# Reviewing a minibinder against a DUF3368 domain-containing protein

The binder covers a mostly helical surface of its target, a DUF3368 domain-containing protein. Aromatic and aliphatic side chains run across this surface, with charged residues on the helices and adjoining loops.

Target sequence: MAYLRLILDTSPLITLCKFKVRGQLIVDYLLPIFDLQVVETVAQEATANPAYTDAKVVQQLLNGKQLTQLPVPTTSIDAIINGYTRLGLGEQDTIRLGITNSANIVLDDYLAFVVGTRFDLRPLLLLDLLVLAAREYNLDKAIALEIVDAIQVRYSSPFVEHTRHKLKVL

The starting design is an 85-residue minibinder that meets this surface with three helices, a connecting loop and its N-terminal tail.

Starting sequence: DFEFSDIYDISQNIKKGNVDLDEAIDVLKEVKKITKEDEFLIYLFEDLLDRVKLYQPELYEEFKKKIKKAFPKIFKEFEEERKKQ

All structures and binding outcomes described here are computed, not measured. Each variant is compared with its parent, the best design up to that point.

## 1. Y8R and F40W

With Y8R and F40W in place, the target is predicted to be engaged less well than by the parent. Binder Tyr8 lies against target Asp120, Leu121 and Arg122. Arg8 hydrogen-bonds to the Leu121 backbone but packs only against Arg122, whose charge it shares. Binder Trp40 keeps the target partners of Phe40: Tyr110, Phe113 and Val114.

Elsewhere, the losses include the backbone hydrogen bond between binder Ile34 and target Phe159. Charge repulsion or the larger ring could be responsible, and neither substitution is kept.

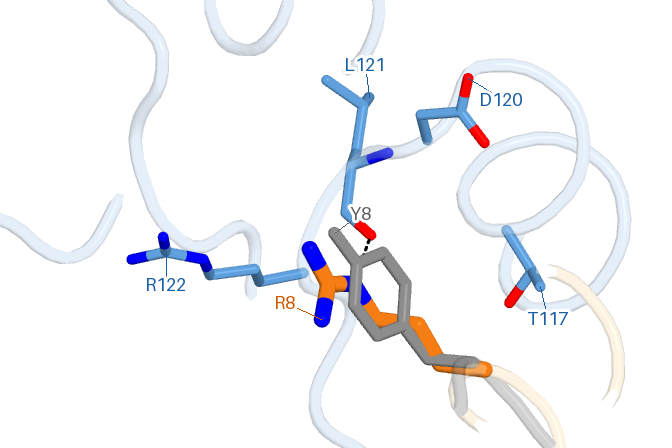
Y8R is shown with the old side chain in gray, the new one in orange, and target Thr117, Asp120, Leu121 and Arg122 in blue. Dashes in these pictures mark polar contacts in a single prediction; some don't hold up in repeat predictions, and the text doesn't count them.

## 2. F4E

The takeaway for F4E is that predicted binding deteriorates sharply. Phe4, in the binder's first helix, nestles among target Phe113, Leu125, Asp128 and Phe159. Glu4 gains a salt bridge to target Lys166, but gives up Phe113 and Leu125 and brings a negative charge beside Asp128. A carboxylate probably suits this largely nonpolar site poorly, and Phe4 stays.

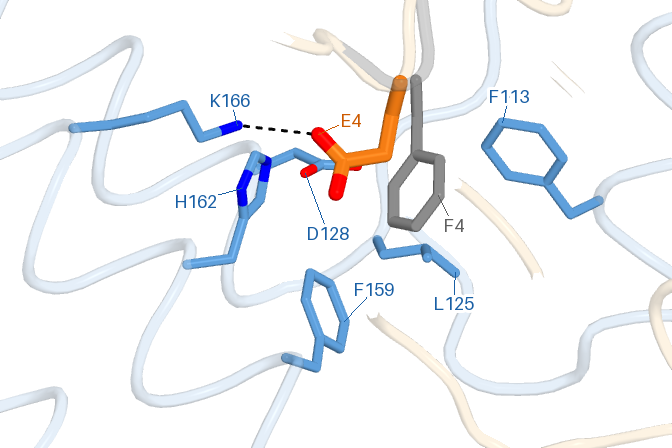
F4E is shown among target Phe113, Leu125, Asp128, Phe159, His162 and Lys166.

## 3. L44E

The substitution is L44E, and the modelled hold on the target is looser. Leu44, in the binder's third helix, rests on target Val114. Glu44 keeps that contact and adds packing and a hydrogen bond with target Tyr110. However, binder Ile7 and Phe40 lose target Phe113, and binder Glu37 loses Tyr110. The new polar contact seems to come at the expense of surrounding packing, so Leu44 is retained.

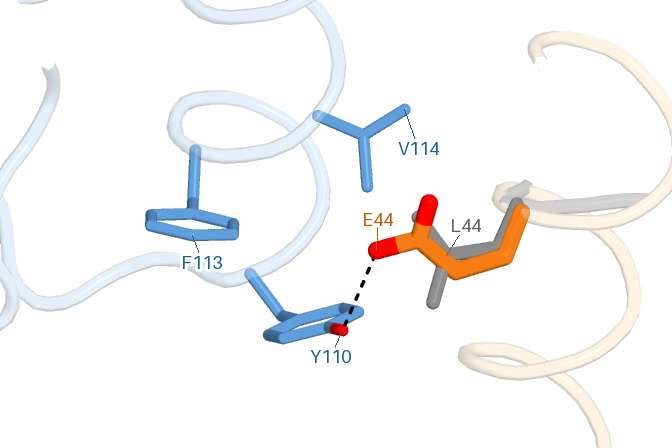
L44E is shown beside target Tyr110, Phe113 and Val114.

## 4. F4Y

For F4Y, the computed binding verdict is strongly unfavorable. Binder Tyr4 touches the same target residues as Phe4, and the only loss is between binder Glu37 and target Tyr110. The contacts do not explain so large a drop, though the added hydroxyl may be costly to bury. The parent is unchanged.

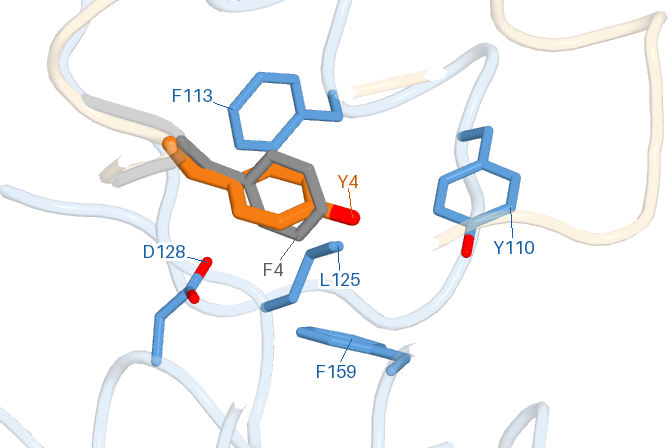
F4Y is shown among target Tyr110, Phe113, Leu125, Asp128 and Phe159.

## 5. I34H

The interface with I34H is expected to be far weaker than the parent's. Ile34, in the binder's second helix, leans on target Phe159 and His162 and shares a backbone hydrogen bond with Phe159. His34 keeps that bond and the His162 contact, and its backbone gains a bond to target Ser156, but it no longer packs against Phe159. Losing that nonpolar contact is a plausible cause, and Ile34 stays.

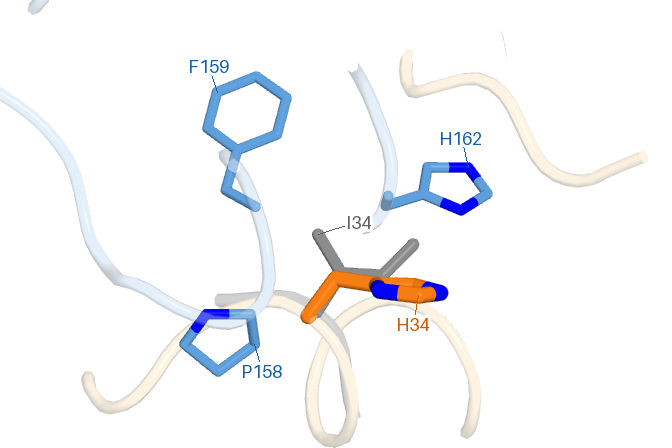
I34H is shown near target Pro158, Phe159 and His162.

## 6. Y8F and E39R

With Y8F and E39R in place, the target is predicted to be engaged better than by the parent. Binder Phe8 keeps the tyrosine's contacts with target Asp120, Leu121 and Arg122, and also reaches Thr117. In the third helix, binder Glu39 forms a salt bridge with target Arg86, whereas Arg39 puts a like charge next to it.

The added packing looks helpful and the charge reversal does not, but this variant cannot separate their effects. Both substitutions pass into the new parent.

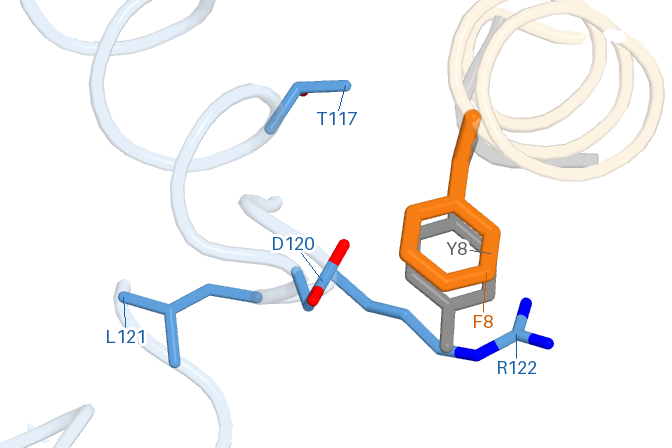
Y8F is shown against target Thr117, Asp120, Leu121 and Arg122.

## 7. D47F

The takeaway for D47F is that predicted binding improves. Asp47, in the binder's third helix, touches target Val114 and forms a salt bridge with Arg118. Phe47 instead spreads across Val114, Thr117 and Arg118, while binder Asp50 also loses its salt bridge to Arg118.

Threonine's methyl group and arginine's aliphatic stem both offer nonpolar surface, and covering it may be worth more than the ion pairs. D47F is carried forward.

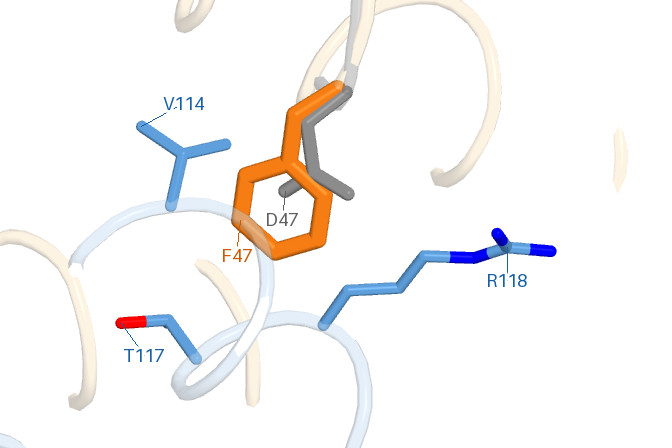
D47F is shown against target Val114, Thr117 and Arg118.

## 8. F2L and F4L

The substitutions are F2L and F4L, and the modelled hold is much looser. In the binder's tail, Leu2 loses the packing of Phe2 against target His162, although its backbone still bonds to that residue and now to Lys166 as well. Binder Leu4 keeps target Phe113, Leu125 and Phe159 but no longer reaches Asp128. Leucine may be too small to replace the ring at either position or at both. Both phenylalanines remain.

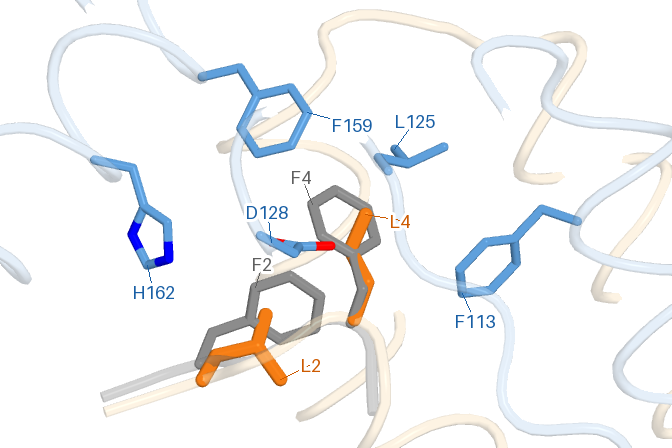
F2L and F4L are shown with target Phe113, Leu125, Asp128, Phe159 and His162.

## 9. I34E and Y43F

For I34E with Y43F, the computed binding verdict is strongly unfavorable. In the parent, binder Ile34 sits against target Phe159 and His162, while binder Tyr43 covers target Tyr110, Leu111 and Val114. The variant cannot be placed reliably on the target, so its contacts are unknown. A charge beside Phe159 is a reasonable suspect, but removing the tyrosine hydroxyl may also matter. Neither substitution is adopted.

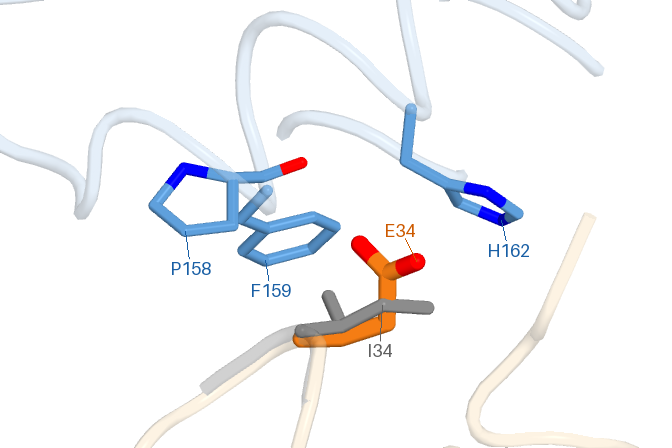
I34E is shown near target Pro158, Phe159 and His162, with the variant superimposed on the parent's pose.

## 10. D1S

The interface with D1S is expected to be about as strong as the parent's. Binder Asp1 only grazes target His165, and Ser1 makes similarly faint contact with target Lys166. This terminal side chain seems to contribute little, and the parent keeps Asp1.

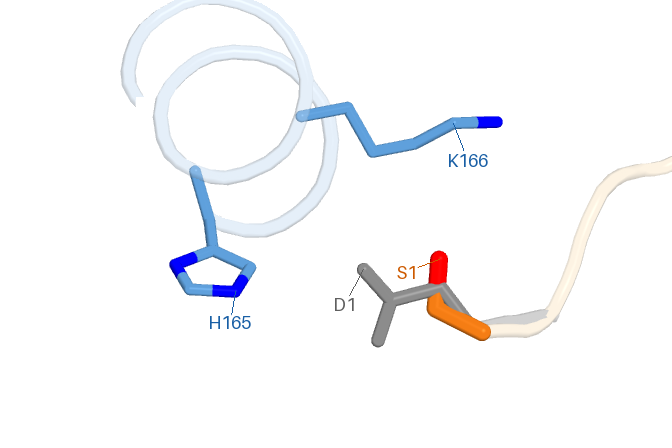
D1S is shown near target His165 and Lys166.

## 11. I7F

With I7F in place, predicted engagement of the target is poorer than the parent's. Ile7, in the binder's first helix, rests against target Phe113. Phe7 merely brushes Phe113 and Thr117, and neighboring binder Phe8 loses its own contact with Thr117. The ring probably fits this space less well than the branched side chain, which is retained.

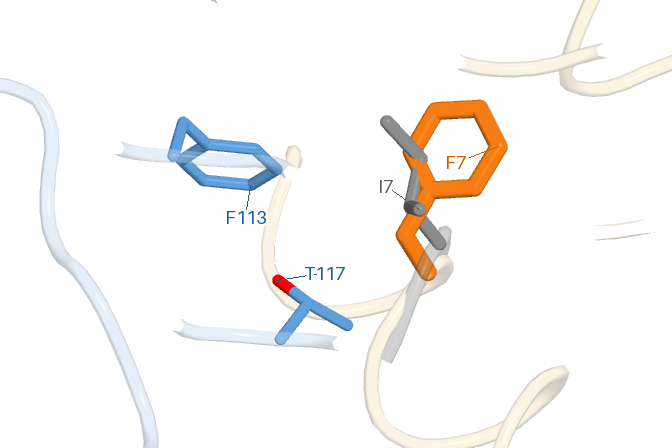
I7F is shown beside target Phe113 and Thr117.

## 12. F2T

The takeaway for F2T is that predicted binding falls steeply. Binder Phe2 meets target His162 through both packing and a backbone hydrogen bond, whereas Thr2 lies against target Asp128. Binder Asp1 and Glu3 gain hydrogen bonds to target Lys166 and His162 respectively, but Glu3 loses its salt bridge to target Arg135. This suggests that the ring helps position the whole tail. Phe2 stays.

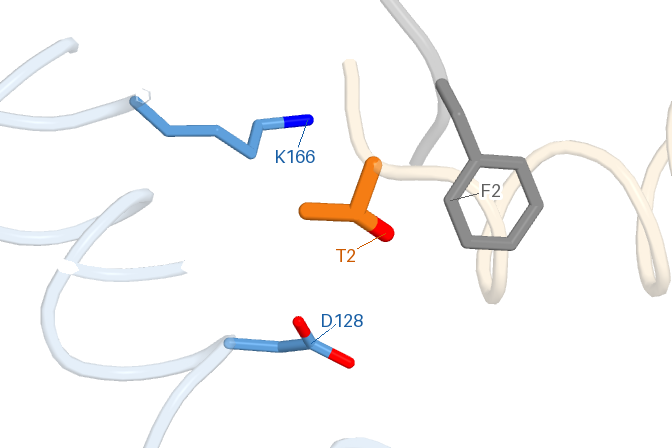
F2T is shown near target Asp128 and Lys166, with the parent superimposed on the variant's pose.

## 13. E3R and I34M

The substitutions are E3R and I34M, and the modelled hold is far looser. Binder Arg3 forfeits the salt bridge of Glu3 to target Arg135 and scarcely reaches Lys166. Binder Met34 keeps target Ser156 and His162 but loses both packing and the backbone hydrogen bond with Phe159. Either substitution could account for the drop, and both are discarded.

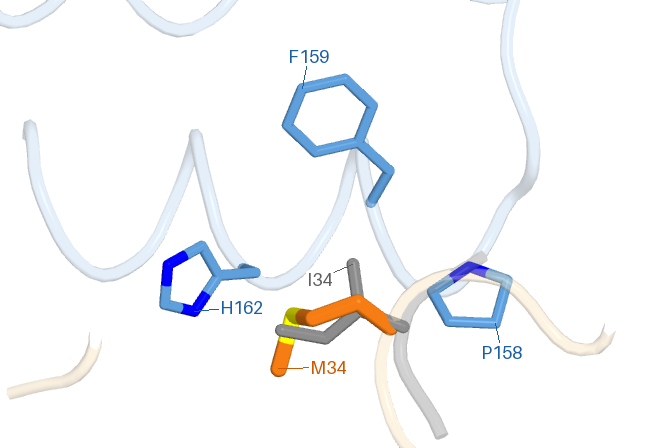
I34M is shown near target Pro158, Phe159 and His162.

## 14. I34Q

For I34Q, the computed binding verdict is unfavorable. Binder Gln34 preserves the backbone bonds to target Ser156 and Phe159, still touches His162, and adds a side-chain hydrogen bond to the Phe159 backbone. Like histidine and methionine, however, it fails to pack against Phe159. The extra bond apparently cannot make up for this, and Ile34 remains.

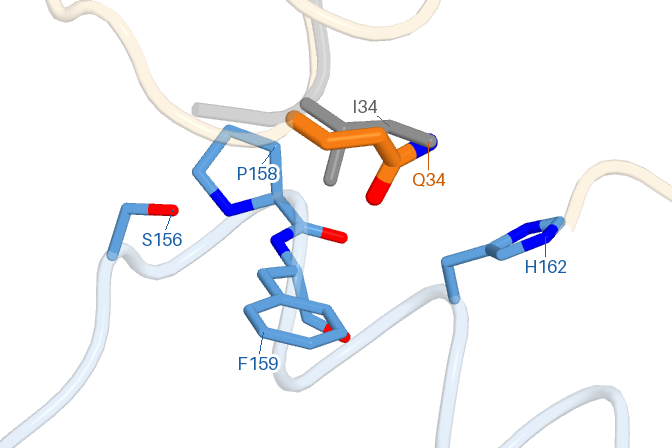
I34Q is shown with target Ser156, Pro158, Phe159 and His162.

## 15. F8Y and D9E

The interface with F8Y and D9E is expected to roughly equal the parent's. Restoring binder Tyr8 removes the contact with target Thr117, while binder Glu9 maintains the salt bridge of Asp9 to target Arg122. Unless the two effects cancel, the hydroxyl matters little here, which cautions against crediting Y8F alone for the earlier gain. The parent stands.

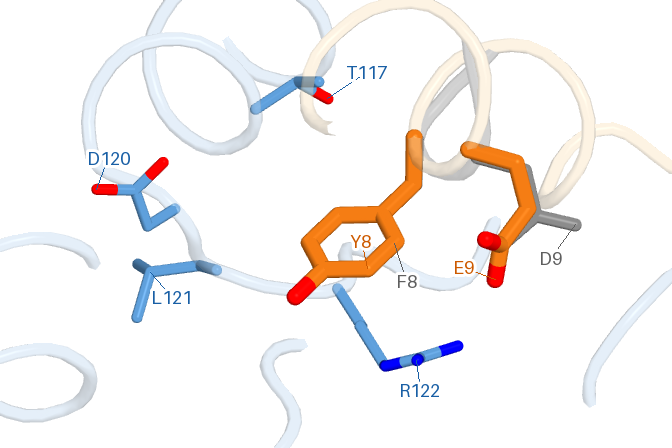
F8Y and D9E are shown with target Thr117, Asp120, Leu121 and Arg122.

## 16. F47M

With F47M in place, the target is predicted to be engaged about as well as by the parent. Binder Met47 covers target Val114, Thr117 and Arg118 as Phe47 does, although binder Phe8 loses Thr117. Nonpolar coverage therefore seems more important than aromaticity at this position. Phe47 is kept.

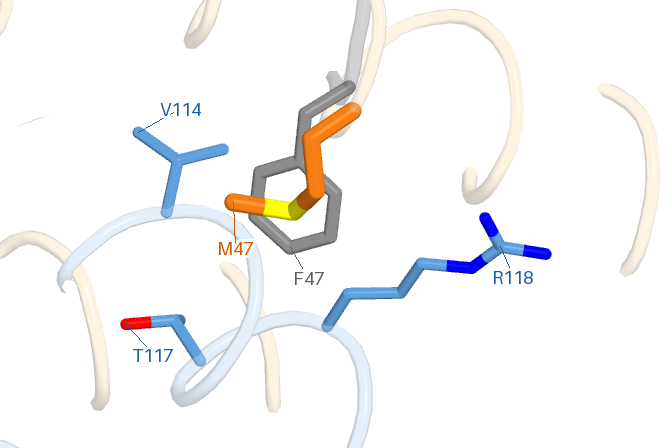
F47M is shown against target Val114, Thr117 and Arg118.

## The final design and what the target wants

The best design is variant 7, which carries Y8F, E39R and D47F. It has a confidently modelled interface and is predicted to bind far better than the starting design.

Final sequence: DFEFSDIFDISQNIKKGNVDLDEAIDVLKEVKKITKEDRFLIYLFEFLLDRVKLYQPELYEEFKKKIKKAFPKIFKEFEEERKKQ

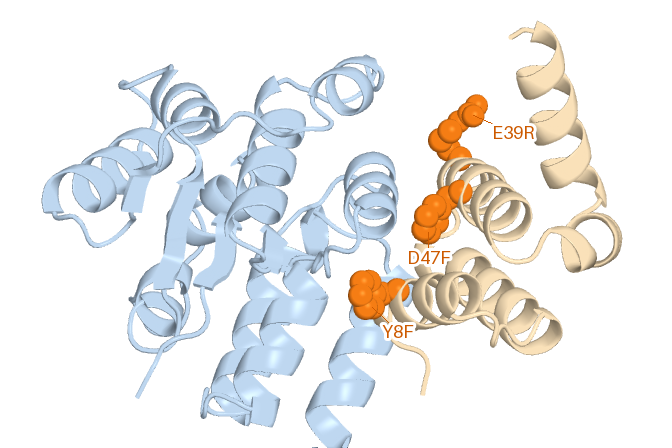
The final complex is shown with the target in pale blue, the binder in pale orange, and side chains that differ from the start as orange spheres.

The predictions favor closely fitted nonpolar side chains. The most sensitive binder positions appear to be Phe4 among target Phe113, Leu125 and Phe159, Phe2 against target His162, and Ile34 against Phe159. Aliphatic Ile7 and Leu44 are also preferred to the replacements tried, against target Phe113 and Val114 respectively.

Binder position 47 does best with a large nonpolar residue, phenylalanine or methionine, over target Val114, Thr117 and Arg118, while position 8 appears to accept phenylalanine or tyrosine. Binder Glu3, Phe40 and Tyr43 are sensible to retain, although they are changed only in paired substitutions, and the contribution of Arg39 is unresolved.

The predictions disfavor charge or a hydroxyl at binder position 4, a small polar residue at 2, a bulky ring at 7, and polar replacements at 34 and 44. On this surface, a new hydrogen bond or salt bridge is not expected to repay the loss of well-fitted packing.